# Fitting a nanobody to a charged helical face of Thf1

How do you cover a surface where acids and bases sit side by side, with only small nonpolar patches between them? That was the problem posed by a helical face of Thf1 from Gloeobacterales, where a side chain suited to one neighbor might repel the next.

The target sequence: MTSKRTVSDSKRAFFAAYPRPVNSIYRRVIDELLVEVHLLITNQDFRHDPLFATGLLTAYQALMEGYTPVEQRDAILRALCTALELSYEQLHTDAAQWRAIAAELPAQEVLEVMAGKREAGDGRLKAMGDTLAGIANAERFKYSRLFSLGLANILEQAGRAAAMSEKDRLERLQQICTYLKLDYNRVKRDLDFFHSVLERIKRSKEVVDELSQTERRKREERAVSQPG

The starting nanobody, numbered sequentially along its chain: DVQLVESGGGLVQAGGSLRLSCAASGFTVISYDMYWGRQAPGKGREWVSGILYDSTFPAYASSVKGRFTISRDNAKNTLYLQMNNLKPEDTALYYCARLSIMRIKGNYWGQGTQVTVSS

This is the structural model for those sequences.
């Protein structure tokens, strides 16, 4: 009998796909992301949707912003997708299309569709609306922090086009959560926690960079003061 | 100032090729989600192809996959769209776009370049 794929199975698959050291600042972050996604996608109620895809890419892009060398960011993401049996191409296509819909279609129409207050007649906006209606009407929807990040990213794009303040954006988020039958307080806490994680990574990178600059300066000072 | 200036459009027969260019100034193309969109007469805007923030992977709409290729030239700060095997339904105003995902900076769209494909 085939047993359910375990976290250990996913970690082994990641190492096989990316058999190189991960930068120490980011090692735990990548491991925690792998575990989080594994637990989400192995839940029987989980279904892929473009907001999950946008959220995963938004999370990855933000967490890995400072990663060097830069070319390894893409290699690590490909290895994560392999290990988690996710389609790298689907994630990118979904995120690119949904971000573009939010940014360039009439902002008020996008925002109303997201809140369930408008049914678009055709085109890409109708496809977005149909997807959101499916989520809102799902008997069992598996909520995740990654879904909330995708939702927030799409809302930010539409809100930017409408020149919304942060306060207005949060009020709209609450309306969208009501429509999608999501707990706004949980969504808000998940978004706030993610931002705190980003801040910790940025501080860690700054400390490492500062130590490297101090060590370089000390070497230059020794070189100048050494007998010639 | 941020500017996006498209060029390379024109009249071409079905089956032909064109290469569109989007010259960017005031920012670095690798630092943003960049994409090509198009708008046919009397129709809504359609996303065609994009390269996401800090990603090297190009994404394509199903209607153009296999025929169009997006690329970046970082030294020239320019985005390209190579369009092969053009069809009359590809006739549209093609524009490039910059989306800010993780930064406060605004989004920008170029004015576009006309592509007309005759049968």
């Amino acid at each position: 009998m085939t047993s359910k794929r375990t976290v250990s199975d996913s970690k082994r698959a990641f190492f096989a796909a990316y058999p190189r050291p991960v930068n120490s600042i980011y090692r735990r972050v990548i491991d925690e992301l792998l575990v989080e996604v594994h637990l989400l996608i192995t839940n029987q109620d989980f279904r892929h949707d473009p907001l999950f895809a946008t959220g995963l890419l938004t999370a990855y892009q933000a967490l890995m912003e400072g990663y060097t060398p830069v070319e390894q960011r893409d290699a690590i993401l490909r290895a994560l997708c392999t290990a988690l049996e996710l389609s790298y191409e689907q994630l990118h296509t979904d995120a690119a299309q949904w971000r573009a819909i939010a940014a360039e279609l009439p902002a008020q129409e996008v925002l109303e569709v997201m809140a369930g207050k408008r049914e678009a007649g055709d085109g890409r906006l109708k496809a977005m609306g149909d997807t959101l209606a499916g989520i809102a009407n799902a008997e069992r929807f598996k909520y995740s922090r990654l879904f909330s990040l995708g939702l927030a990213n799409i809302l930010e794009q539409a809100g930017r086009a409408a020149a919304m303040s942060e306060k207005d954006r949060l009020e709209r988020l609450q309306q969208i959560c009501t429509y999608l039958k999501l707990d706004y307080n949980r969504v808000k806490r998940d978004l706030d926690f993610f931002h705190s994680v980003l801040e910790r990574i940025k501080r860690s990178k700054e400390v490492v960079d500062e130590l490297s600059q101090t060590e370089r300066r000390k070497r230059e000072e020794r070189a100048v003061s050494q007998p010639g | 100032d941020v500017q996006l200036v498209e060029s390379g459009g024109g009249l071409v027969q079905a089956g032909g090729s064109l290469r569109l260019s989007c010259a960017a100034s005031g920012f670095t193309v690798i630092s943003y989600d960049m994409y090509w969109g198009r708008q046919a007469p009397g129709k809504g805007r359609e996303w065609v192809s994009g390269i996401l923030y800090d990603s090297t992977f190009p994404a394509y709409a199903s209607s153009v996959k296999g025929r169009f290729t997006i690329s970046r030239d970082n030294a020239k700060n320019t985005l390209y769209l190579q369009m092969n095997n053009l069809k009359p339904e590809d006739t549209a105003l093609y524009y490039c776009a910059r989306l800010s995902i993780m930064r406060i900076k605004g989004n920008y769209w170029g004015q576009g370049t006309q592509v007309t494909v005759s049968s």

All structures were computed, as was every verdict of stronger, weaker or unchanged binding; nothing was measured. Each candidate carried one binder mutation and was compared with the reference, the best design up to that point.

## Y35→R

With Y35→R in CDR1, the candidate came out behind in the prediction. The tyrosine had rested against target A100 and E104 and hydrogen-bonded to E104. You might expect arginine to suit that glutamate, but the candidate could not be placed reliably, so its contacts remained unknown.

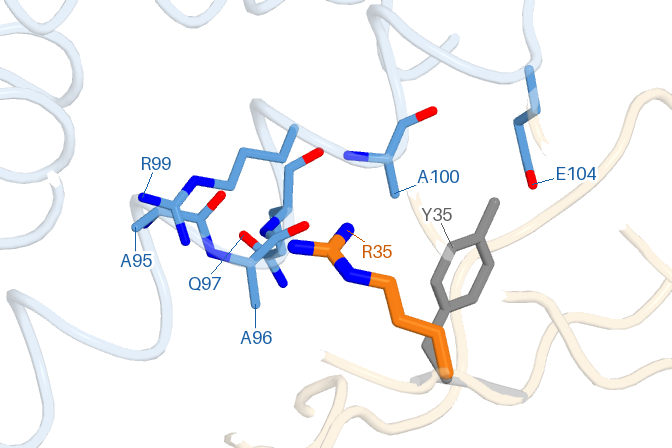
Y35→R laid onto the earlier pose, with the old side chain gray, the new one orange and target residues, including A100 and E104, blue. Each close-up shows one of several predicted models, with close polar atoms joined by dashes; the discussion ignores those that don't recur across predictions.

## D54→S

D54→S in CDR2 was far superior by the score and became the reference. Aspartate had formed a salt bridge with target R73, whereas serine lay against target Q61. Binder S55 now met target H92, and CDR3 adjusted: M102 took over from R103 a backbone hydrogen bond to target R160, while binder R103 left target E65 for E156. Why would surrendering salt bridges help? Perhaps a small neutral residue let the loops settle more comfortably.

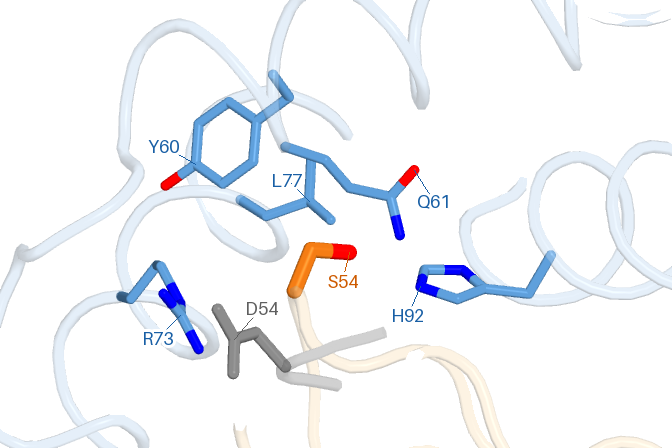
D54→S with target Q61, R73 and H92.

## Y35→R on the S54 background

In this setting, Y35→R fell far behind in the prediction. The reference tyrosine still touched and hydrogen-bonded to target E104, and arginine again gave no trustworthy placement. The ring's shape probably mattered more than a complementary charge.

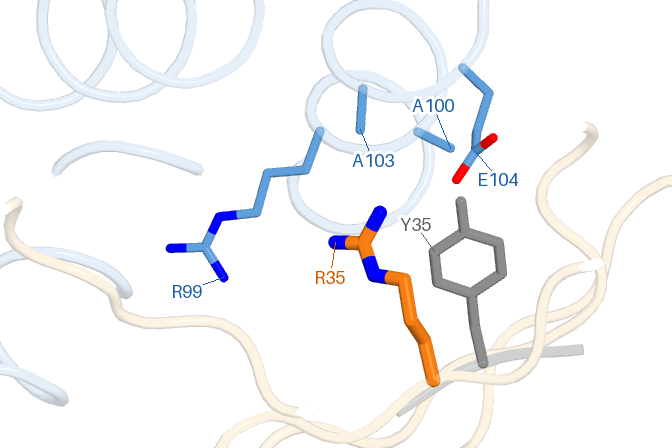
Y35→R near target R99, A100, A103 and E104.

## M102→R

Turning to CDR3, M102→R came out ahead in the prediction and was carried forward. Methionine had offered only its backbone hydrogen bond to target R160. Arginine preserved that bond, lay along target E65 and formed a salt bridge with it, the likely source of the gain.

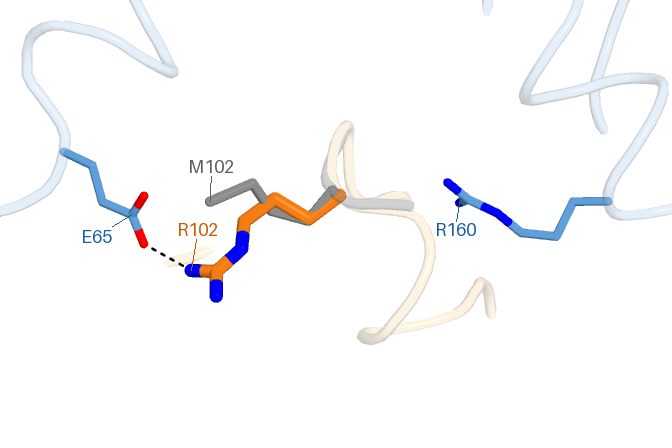
M102→R with target E65 and R160.

## K105→E

The CDR3 charge reversal K105→E proved superior by the score and joined the reference. Lysine had no lasting partner, while glutamate made a backbone hydrogen bond with target R160. Removing a positive charge near that arginine may have helped position the loop. The gain came despite binder I30 leaving target V70 and binder Y53 losing a backbone bond to target R73.

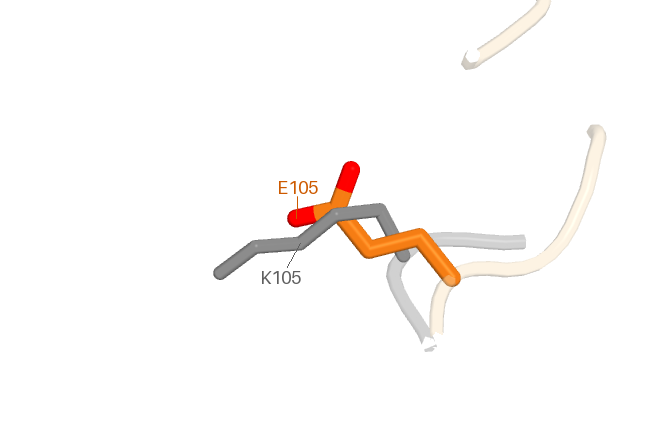
K105→E, with no target residue close enough to be drawn.

## R102→W

R102→W was far inferior by the score. Tryptophan spread across target Q61, A62 and E65 and hydrogen-bonded to E65, but arginine's salt bridge and backbone bond to target R160 disappeared. Next door, binder I101 shifted from target Q61 and A62 toward R99 and N153. The bulky ring apparently took its neighbor's place without compensating for the lost charge.

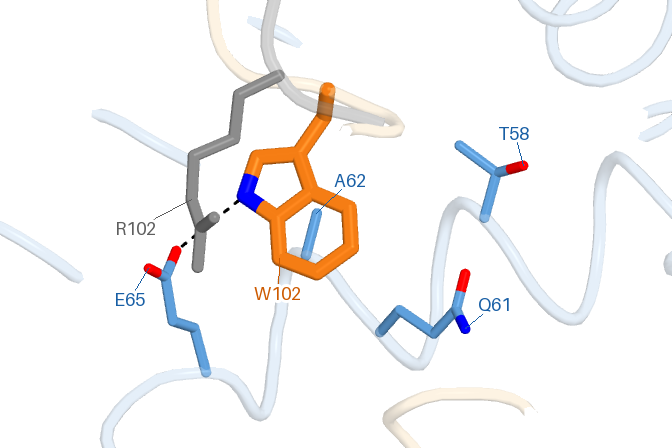
R102→W among target T58, Q61, A62 and E65.

## R103→P

One position along, R103→P finished about level in the prediction, so the reference stood. Arginine had leaned on target E156 and paired with target E166; proline merely grazed target E156 and R160. That salt bridge seemed dispensable, at least when proline replaced it.

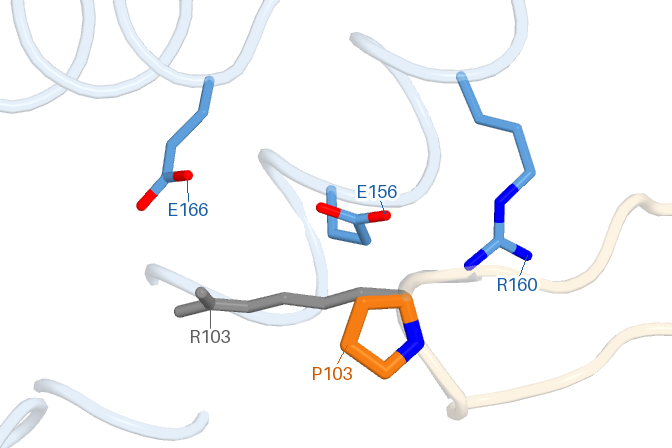
R103→P with target E156, R160 and E166.

## D33→Y

Back in CDR1, D33→Y left the candidate inferior by the score. Aspartate had a hydrogen bond to target Q61 and a salt bridge to target R99. Tyrosine gave up both and settled against target H92 and A96, which binder L52 ceased to touch. It seems to have traded specific polar contacts for surface that was already covered.

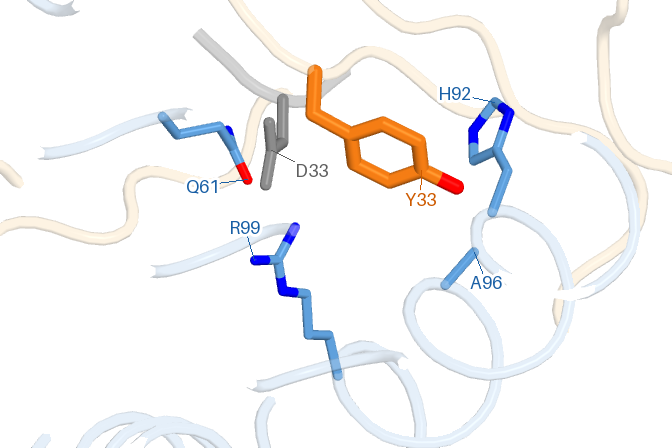
D33→Y with target Q61, H92, A96 and R99.

## R102→E

The prediction put R102→E far behind. The backbone bond to target R160 survived, but the salt bridge with target E65 became a close encounter between two acids, and binder I101 lost target A62. Charge repulsion was the natural reading.

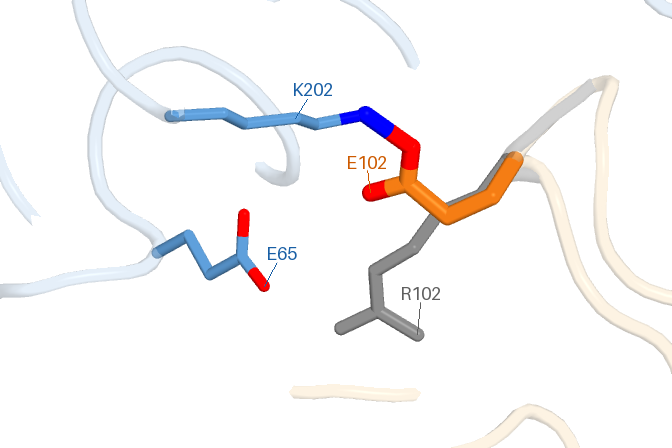
R102→E with target E65 and K202.

## G106→N

G106→N in CDR3 was inferior by the score. Both residues only brushed target R160, so the local contacts explained little. Elsewhere, binder T56, A59 and L99 lost contacts with target R78, T93 and A103, respectively. Glycine may have allowed a loop shape that helped seat the whole nanobody.

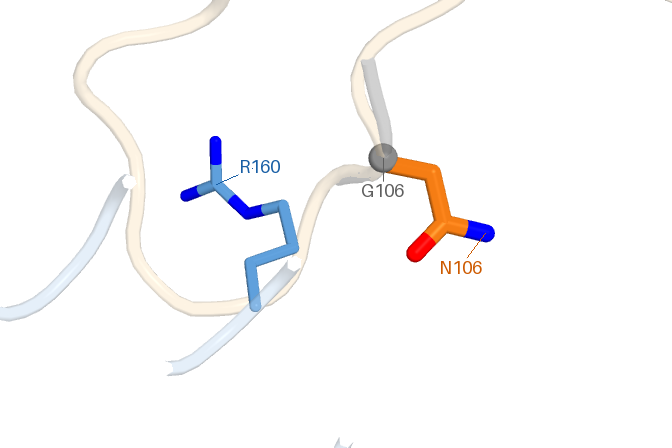
G106→N beside target R160.

## F57→K

The CDR2 candidate F57→K came out far behind in the prediction. Phenylalanine had nestled against target Y88, E89 and H92. Of those, lysine retained only Y88, and it brought its positive charge up against target R78. Lost aromatic packing and new repulsion probably both contributed.

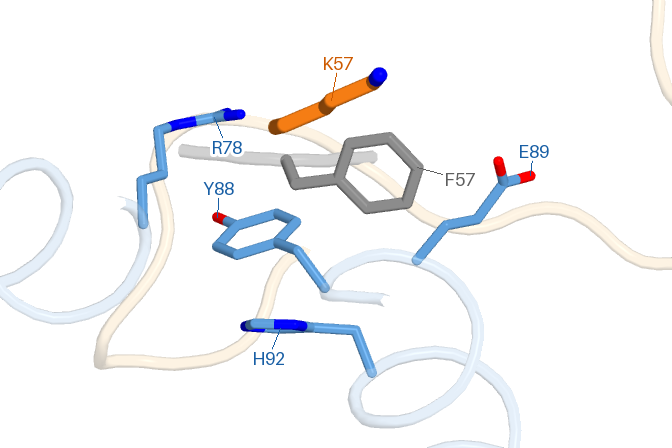
F57→K among target R78, Y88, E89 and H92.

## R103→I

By the score, R103→I was far inferior. Isoleucine lost the bridge to target E166 and only skimmed target E156, R169 and H195. But remember that proline had shed the same bridge without penalty. Here, binder W109 also parted from target E104, and binder Y35 from target A100, suggesting that the branched side chain disturbed the wider fit.

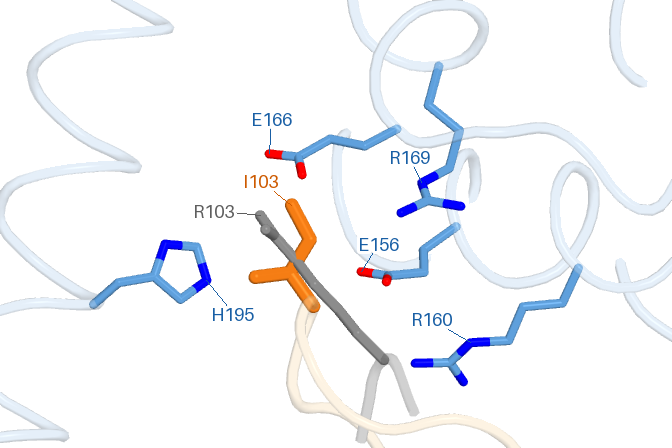
R103→I with target E156, E166, R169 and H195.

## R102→N

R102→N ended behind the reference in the prediction. Asparagine kept the backbone bond to target R160 but had no salt bridge with target E65. The penalty was milder than glutamate's, as you would expect from removing an attraction without adding a repulsion.

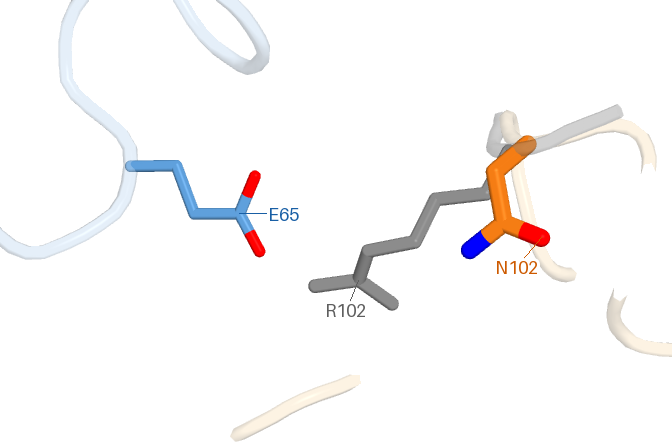
R102→N beside target E65.

## Y53→A

Y53→A in CDR2 came out ahead in the prediction and became the reference. Tyrosine had pressed against target Q61 and R73, hydrogen-bonding to the latter; alanine scarcely reached Q61. Binder I30 regained target V70, while binder T56 lost a backbone bond to target D74. Less bulk may have eased the fit, although the contacts alone did not account for the gain.

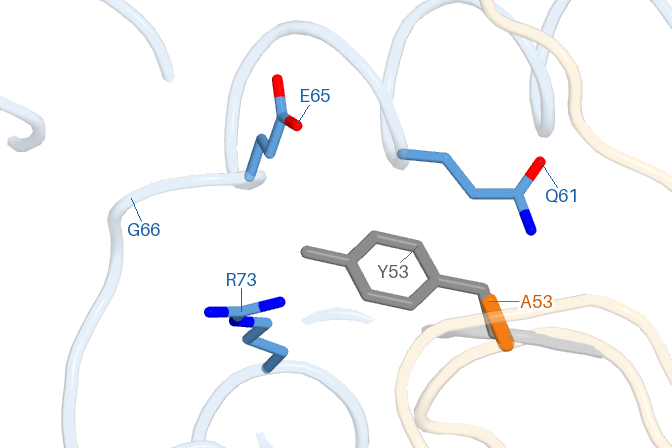
Y53→A with target Q61, E65 and R73.

## Y53→A/D54→S/M102→R/K105→E

The best design overall combined these four mutations. It was far superior to the start by the score, and its interface was predicted with confidence.

Its sequence: DVQLVESGGGLVQAGGSLRLSCAASGFTVISYDMYWGRQAPGKGREWVSGILASSTFPAYASSVKGRFTISRDNAKNTLYLQMNNLKPEDTALYYCARLSIRRIEGNYWGQGTQVTVSS

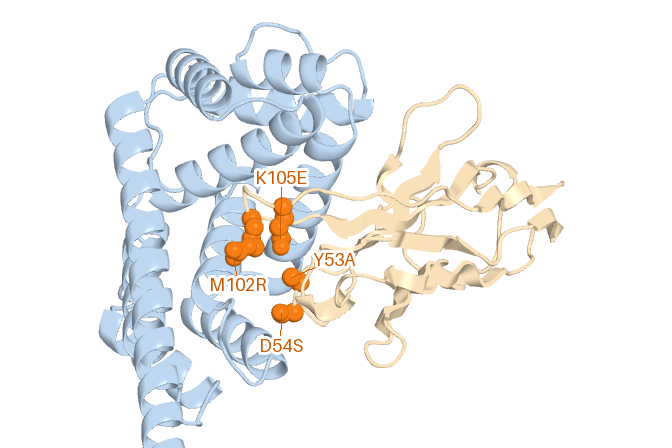
The whole complex, target pale blue and binder pale orange, with the Y53→A/D54→S/M102→R/K105→E side chains as orange spheres.

So what did this target want? The predictions favored aromatic side chains against its helices: binder Y35 at target A100 and E104, and binder F57 at target Y88, E89 and H92. Framework W47 and W109 added packing, though neither was varied.

They also favored well-placed charges: an acid at binder position 33 facing target R99, and arginine at 102 facing target E65. Target R160 was engaged by hydrogen bonds from binder S100, R102, E105 and N107, mostly involving backbone. Small neutral residues were preferred at binder positions 53, 54 and 106, and glutamate over lysine at 105, while 103 accepted arginine or proline.

On the binder, the predictions argued against basic replacements for the rings at 35 and 57, tyrosine at 33, isoleucine at 103, and giving up the positive charge at 102, especially for an acid or a bulky ring.